# An antibody Fv against a Streptomyces DUF4232 domain-containing protein

Target, the DUF4232 domain-containing protein: MNHLLLTVTNTGSKDCVLVDYPALRFGAAQSVPPAVEESKPQAVVTLAPGESGYASVLLFAADGSGFAGYTAKTLDVYFNVKSPSAARPSLPAKGVYVDSSISVSYWQSDMGDALAW

Starting Fv: VH: DVQLQESGPSLVKPSQTLSLTCSVTGDSNGRNFWSWIRKFPGNRLEYMGYVILASSTKYNPSLKSRISITRDTSKNQYYLDLNSVTTEDTATYYCANPDSGYWGQGTLVTVSA VL: DIVLTQSPATLSVTPGNSVSLSCRASQSEGGNFHWYQQKSHESPRLLIKYKSSRASGIPSRFRGRGRGTRFRLSINSVETEDFGMYFCQQIDEDGATFGGGTKLEIK

Predicted starting complex, target first:
């Protein structure tokens, strides 16, 4: 379909805060997907050790309103922390198709809330 | 709209560090890739590297041992440091996002004894 | 690494005539491809984004096309304001690669 679910898990020993929404790079693009502003949670998402946060990605609009589509074989996820490098989750071997209508939800503490977007 | 402006010295001596500042306005949340690009005499453009968010960077491999790009999110500024310059580093330096078409006005830096 | 080869290096044209500029990539990349114009003493100006979409404010006489590794920029009925440098640009994983440029000059 045209969605991805991002899951991030705090594997550290301290609480961590997930700021706003993930900054994503599909392939070599330098245009960061915009957020669905309506998905902003009422409270800041903070993960205790072992907890997970979630964000959904709409890769392209099903109504065909997008343009400049391409297939990305890599995805980089940037966190607004001191780490100098992005996380690189696995994608299907064929990659994922994205276009200009791409959007991402704010981080959610509950998977069901993320999937609603 | 996003606007970029370079500032820094126009003359640097060989072996010194070239340091430039880019001031950004109109970027509402700082989630763009902010790049340094230079144009040599003879109109050749070279991509130098980018920074995104607080400290995530990637550099042109030909410059990796000499280049540092950093950002101060509180000032909406990002910086280029290029170490151990030679006369071959004489160029017009741009801060930019070339995928989105945002460019500063450019600043000519001459490396000369 | 990708190399973008532009041809010709210089193109002389009388205003009112049409021209076509070529850019060839050494390999196909999954990133965006753009055309830039740069006049003397100005910053690069985005002309054509995503191979064929004119940027905001760009006249309809500029047209881009391309498939695979071959890209072209056409300028119909060249005007005196069009003289200057033209660069193709491929966004890639390490940033961007630029072609060597085509100088469009008055004949």
């Amino acid at each position: 379909m045209n969605h991805l679910l991002l899951t991030v898990t705090n594997t550290g020993s301290k609480d961590c805060v997930l700021v706003d929404y993930p900054a994503l790079r599909f392939g070599a693009a330098q245009s960061v997907p915009p957020a669905v502003e309506e998905s902003k949670p009422q409270a800041v998402v903070t993960l205790a050790p072992g907890e997970s946060g979630y964000a959904s990605v709409l890769l392209f609009a099903a109504d065909g309103s997008g343009f400049a589509g391409y297939t990305a074989k890599t995805l980089d996820v940037y966190f607004n922390v001191k780490s100098p490098s992005a996380a690189r989750p696995s994608l299907p071997a064929k990659g994922v198709y994205v276009d200009s209508s791409i959007s991402v939800s704010y981080w959610q503490s509950d998977m069901g809330d993320a999937l609603a977007w | 709209d996003v606007q970029l402006q370079e500032s820094g010295p126009s003359l640097v001596k060989p072996s010194q560090t070239l340091s430039l500042t880019c001031s950004v306005t109109g970027d509402s949340n700082g989630r763009n890739f902010w790049s340094w690009i230079r144009k040599f005499p003879g109109n050749r453009l070279e991509y130098m590297g980018y920074v995104i968010l607080a400290s995530s960077t990637k550099y042109n491999p030909s410059l990796k041992s000499r280049i540092s790009i950093t950002r101060d999110t509180s000032k909406n500024q990002y910086y280029l440091d290029l170490n151990s310059v030679t006369t071959e580093d004489t160029a017009t330096y741009y801060c930019a996002n070339p995928d989105s078409g945002y460019w500063g006005q450019g600043t000519l830096v001459t490396v000369s004894a | 690494d990708i190399v973008l080869t532009q041809s010709p290096a210089t193109l002389s044209v009388t205003p009112g005539n049409s021209v076509s500029l070529s850019c060839r990539a050494s390999q196909s990349e999954g990133g965006n491809f753009h055309w830039y114009q740069q006049k003397s003493h100005e910053s690069p100006r985005l002309l054509i984004k995503y191979k064929s979409s004119r940027a905001s404010g760009i006249p309809s006489r500029f047209r881009g096309r391309g498939r695979g590794t071959r890209f072209r920029l056409s300028i119909n009925s060249v005007e005196t304001e069009d003289f200057g440098m033209y660069f193709c640009q491929q966004i890639d994983e390490d940033g961007a690669t630029f072609g060597g440029g085509t100088k469009l000059e008055i004949k």

The site combined target strand residues A23, R25 and Y78 with loops around Q30, A68 and S83. Binder residues are marked HC (heavy chain) or LC (light chain), unmarked residues are the target's, and numbering is sequential along each chain. All structures and outcomes were computed, not measured, with each effect judged by comparing predicted interfaces. Each trial modified the reference, the best design up to that point, which changed only where stated.

## CDR-H1 and the CDR3 loops

Trial 1 made HC R31K, replacing an arginine that lay against Y21 and hydrogen-bonded to its backbone. The mutant was predicted to bind less avidly than the reference. Lysine kept the charge and the packing but lost the hydrogen bond, suggesting that arginine's guanidinium group offered more than charge.

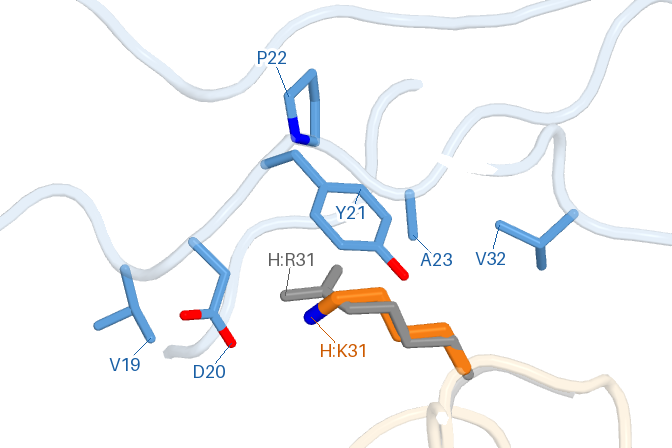
HC R31K near Y21 and V32, with the old side chain gray, the new one orange and target residues blue. These views use one predicted model apiece and draw its polar contacts as dashes; only those that persist from model to model count as bonds in the text.

Trial 2 made HC F33P, where the ring had rested on R25, Q30, V32 and Y78. Taken on its own, the substitution appeared to disfavor binding in the model. No reliable binding arrangement emerged. Proline probably could not cover the same surface, and may have distorted the backbone.

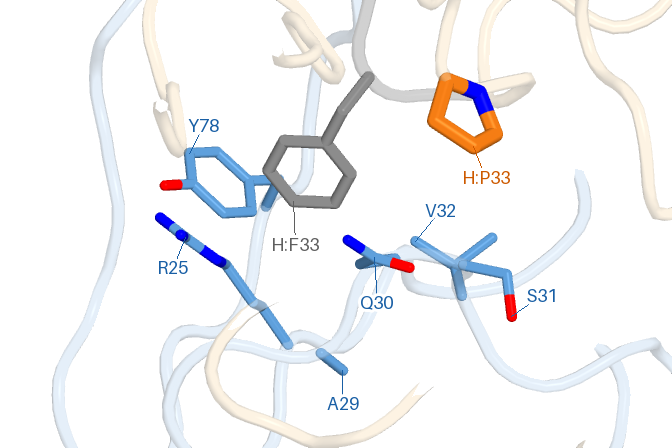
HC F33P with R25, Q30, V32 and Y78.

Trial 3 combined HC S55N, HC P98L and LC I91T. The serine had bonded to the S83 backbone, the proline had grazed Q30, and the isoleucine had contacted A28 and Q30. The set left the predicted hold on the target tighter and became the reference. LC T91 kept A28 and hydrogen-bonded to Q30, as did LC H34, while both new HC residues made only marginal contact. Polar partners plausibly suited the Q30 amide, though no substitution was isolated.

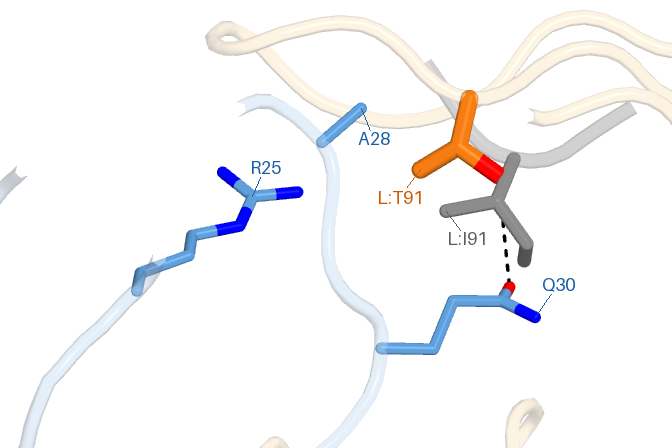
LC I91T beside R25, A28 and Q30.

Trial 4 made HC R31L, again replacing the arginine on Y21. In summary, it was a predicted setback. Leucine found no lasting contact and the binder shifted, with HC F33 and HC Y50 losing Y78 while gaining A29 and R25, respectively. A shorter, nonpolar side chain presumably could not anchor the loop to target backbone.

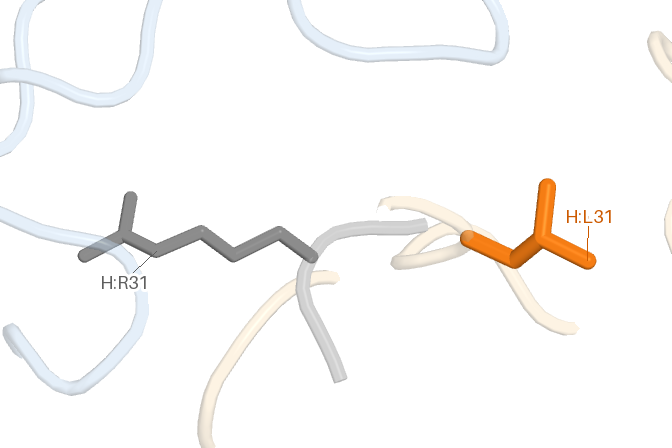
HC R31L, with the old binder laid onto the new pose and no target residue near enough to draw.

Trial 5 made LC D94L, at a position without consistent target contact. The mutant was expected to bind about as the reference did, and was not kept. Leucine also stayed clear of the target, which may explain the tolerance, although LC H34 and LC Q89 lost hydrogen bonds to Q30.

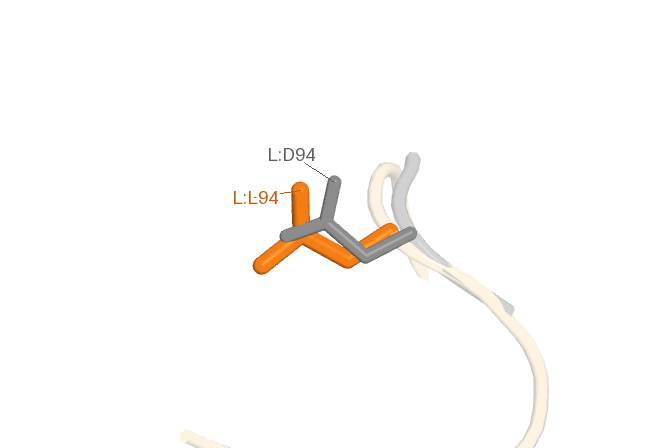
LC D94L, with no target residue near enough to draw.

Trial 6 combined HC F33Y, HC L98V and LC T91R. The phenylalanine had covered R25, Q30, S31, V32 and Y78, the leucine had brushed Q30, and the threonine had touched A28 and bonded to Q30. Taken together, they appeared roughly binding-neutral in the model and were dropped. In a shifted pose, HC Y33, LC R91 and HC R31 bonded to the backbones of Q30, A28 and V32, respectively, while HC V98 made no steady contact. Lost bonds to Y21 and Y78 may have offset the gains.

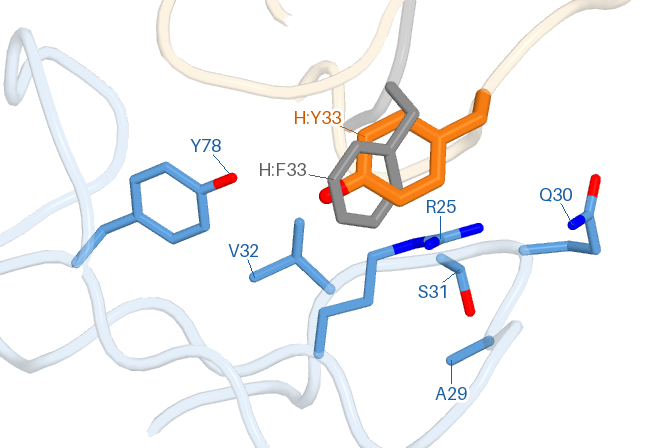
HC F33Y among R25, Q30, V32 and Y78.

## The heavy-chain loops around Q30, V32 and Y78

Trial 7 made HC I52F, where isoleucine had touched only Y78. This left the modelled hold tighter and was carried forward. The larger ring reached both V32 and Y78, probably filling the hydrophobic space between them. HC F33 gave up those two residues and S31, but gained a backbone hydrogen bond with Q30.

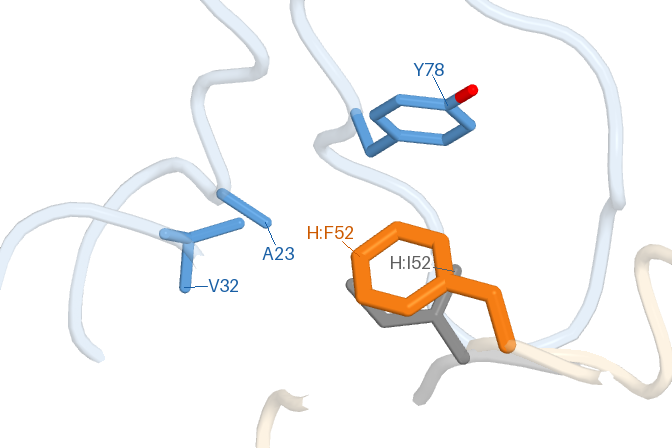
HC I52F with A23, V32 and Y78.

Trial 8 combined HC R31H, HC S35L and HC F52T. The arginine had engaged Y21 and V32, the serine had skimmed Q30, and the phenylalanine had bridged V32 and Y78. The prediction amounted to a large setback. The binder could not be placed confidently. Shortening two contact residues was a plausible cause, but the bulkier leucine could also have contributed.

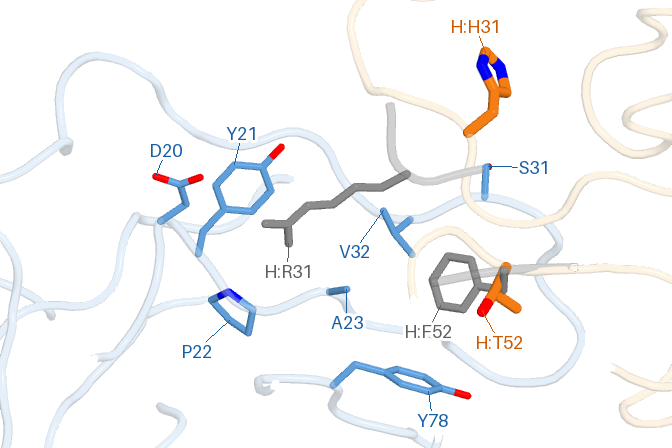
HC R31H and HC F52T laid onto the earlier pose, near Y21, V32 and Y78.

Trial 9 combined HC R31K, HC D99N and LC S53A. The arginine had engaged Y21 and V32, the aspartate had bonded to the Q30 and S31 backbones, and the serine to that of A68. The mutant was predicted to bind far less avidly than the reference. All three positions lost their bonds to target backbone, as did HC F33 and HC N97, although HC N99 still bonded to S31. The cumulative loss probably explained a larger decline than with HC R31K alone.

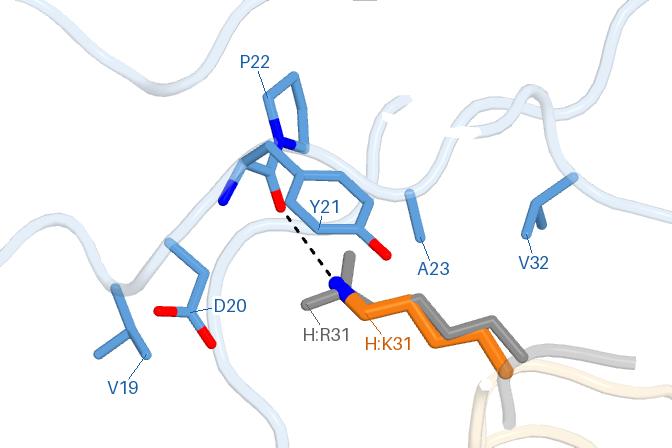
HC R31K near Y21, A23 and V32.

Trial 10 made HC D99E, where aspartate had lain against A29 and Q30 and bonded to the Q30 and S31 backbones. On its own, the substitution appeared to favor binding in the model, and it entered the reference. Glutamate retained only Q30, while HC R31 moved from Y21 to bond with the V32 backbone and rest on P34. The extra methylene may have allowed a better seating while preserving the charge.

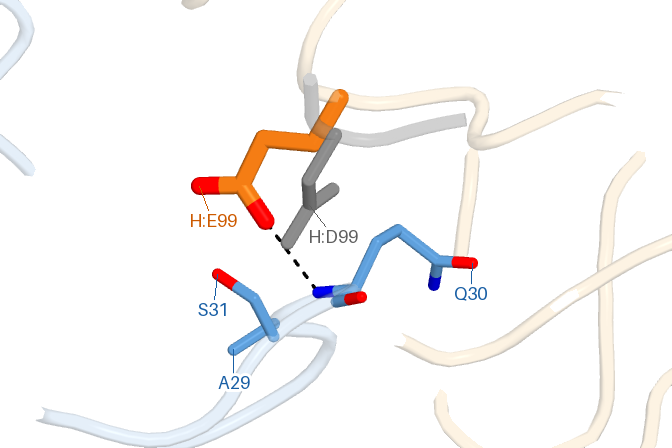
HC D99E beside A29, Q30 and S31.

Trial 11 combined HC F52R, HC N97D and LC Y50R. The phenylalanine had contacted A23, V32 and Y78, the asparagine had bonded to the Q30 backbone, and the tyrosine had covered A68 and Y70. The set left the predicted hold far looser. No dependable pose was found, perhaps because three new charges were costly to bury.

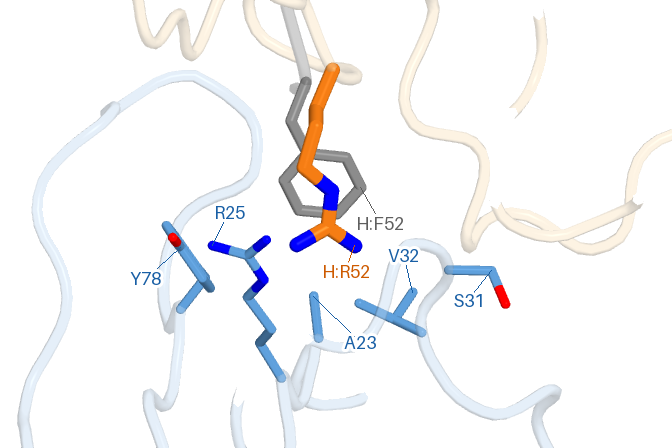
HC F52R laid onto the earlier pose, near A23, R25, V32 and Y78.

## CDR-H2 and the light-chain surface

Trial 12 combined HC A54V, LC S53T and LC D92T. The alanine had skirted V81 through P84, the serine had touched A68, and the aspartate had grazed R25, A28 and Q30. The result was a predicted improvement, and all three were kept. HC V54 packed against K82, while both threonines repeated their predecessors' contacts. The added packing may have helped, but could not be separated from the other changes.

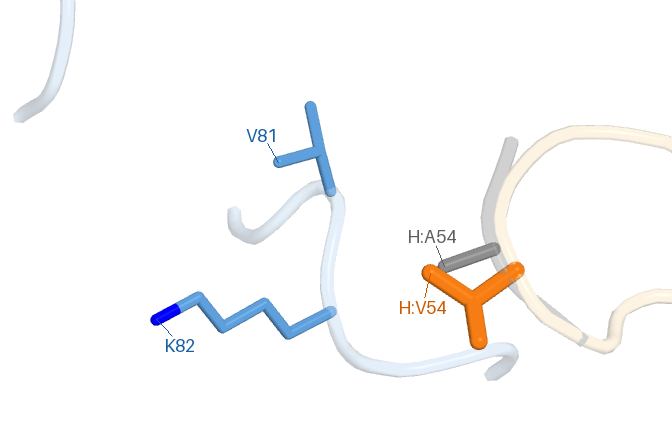
HC A54V beside V81 and K82.

Trial 13 combined HC K58Q, LC N32I and LC A96T. Only the asparagine had made steady contact, with Y70. The mutant was expected to bind less avidly than the reference. LC I32 touched A28 and A29 instead, LC T96 bonded to Q30, and HC R31 returned to Y21. Losing Y70 and the arginine's bonds to V32 possibly outweighed the gains.

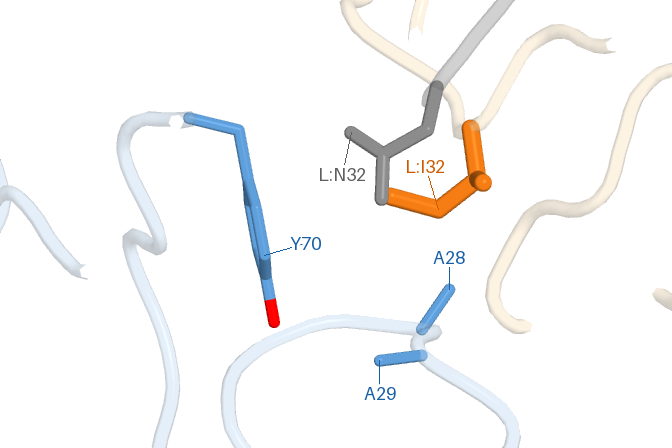
LC N32I with A28, A29 and Y70.

Trial 14 combined HC R31Q, HC F52H and LC E29R. The arginine had held V32 and P34, the phenylalanine had contacted A23, V32 and Y78, and the glutamate had scarcely reached K73. Together they appeared to disfavor binding strongly in the model. The pose became uncertain, as in both earlier sets with a polar residue at HC 52, hinting at a need for hydrophobicity there without isolating it.

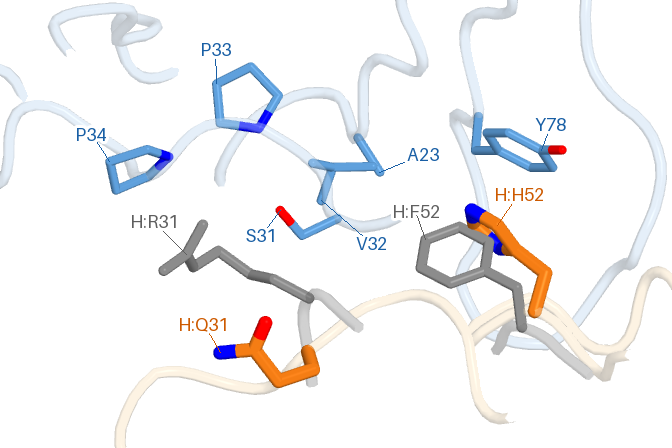
HC R31Q and HC F52H laid onto the earlier pose, near V32, P34 and Y78.

Trial 15 combined HC S56W, LC K49I and LC E93W. The serine had touched P84, the framework lysine had brushed F67, and the glutamate had bonded to R25 and T74 and formed a salt bridge with R88. The set left the computed hold far looser. All three gained packing, HC W56 with Y78 and A86, LC I49 with A68, and LC W93 with R25 and D76. Bulk apparently could not replace the lost polar links to T74 and R88.

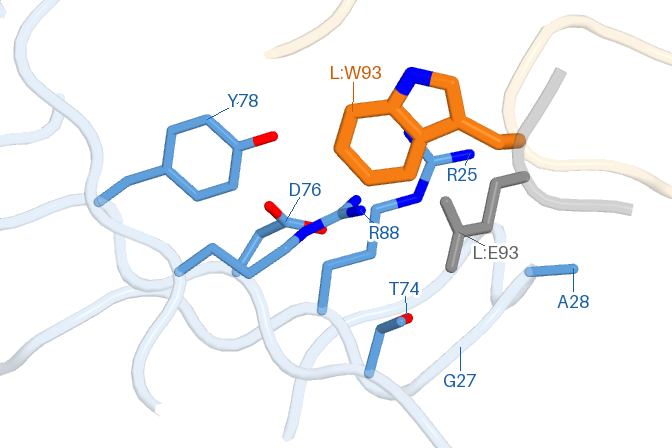
LC E93W among R25, T74, D76 and R88.

Trial 16 combined HC F52V, HC L53V and LC Y50R. The phenylalanine had contacted A23, V32 and Y78, the leucine Y78 and V81, and the tyrosine A68 and Y70. In summary, the set was a predicted setback. HC V53 and LC R50 kept those partners, the latter adding a bond to the A68 backbone, but HC V52 hardly reached the target. Underfilling that position was a likely contributor.

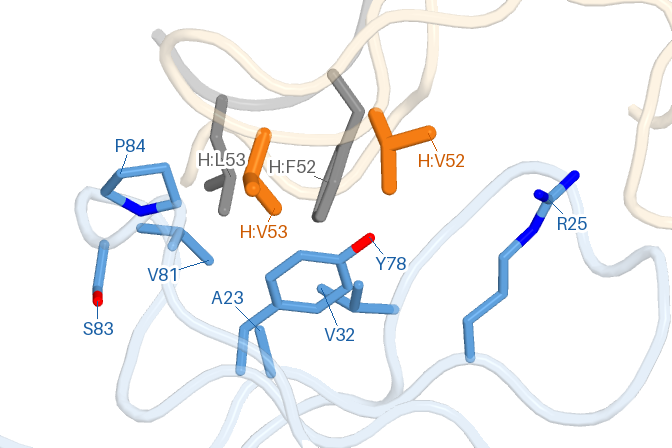
HC L53V and HC F52V with A23, V32, Y78 and V81.

## The whole interface

The best design came from trial 12 and was predicted to bind far better than the start, with a confidently modelled interface. It carried HC I52F, HC A54V, HC S55N, HC P98L, HC D99E, LC S53T, LC I91T and LC D92T.

Final Fv: VH: DVQLQESGPSLVKPSQTLSLTCSVTGDSNGRNFWSWIRKFPGNRLEYMGYVFLVNSTKYNPSLKSRISITRDTSKNQYYLDLNSVTTEDTATYYCANLESGYWGQGTLVTVSA VL: DIVLTQSPATLSVTPGNSVSLSCRASQSEGGNFHWYQQKSHESPRLLIKYKSTRASGIPSRFRGRGRGTRFRLSINSVETEDFGMYFCQQTTEDGATFGGGTKLEIK

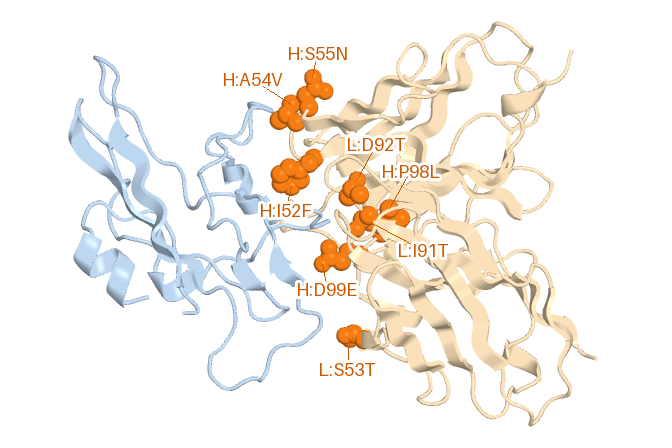
The final complex, with the target pale blue, the binder pale orange and side chains differing from the start as orange spheres.

The predictions favored hydrogen bonding to the backbone of the target's Q30 to V32 loop, through arginine at HC 31, asparagine at HC 97 and glutamate at HC 99. Beside this they favored aromatic packing, with phenylalanine at HC 33 over R25 and Q30, and at HC 52 across A23, V32 and Y78. Support from combined substitutions was less direct for aliphatic residues at HC 53 and HC 54, threonine at LC 91 beside Q30, LC N32 and LC Y50 against Y70, and an acid at LC 93 facing R88.

The predictions disfavored lysine or leucine at HC 31 and proline at HC 33. They also disfavored sets that put a small or polar residue at HC 52, or that traded the R88 salt bridge for hydrophobic bulk.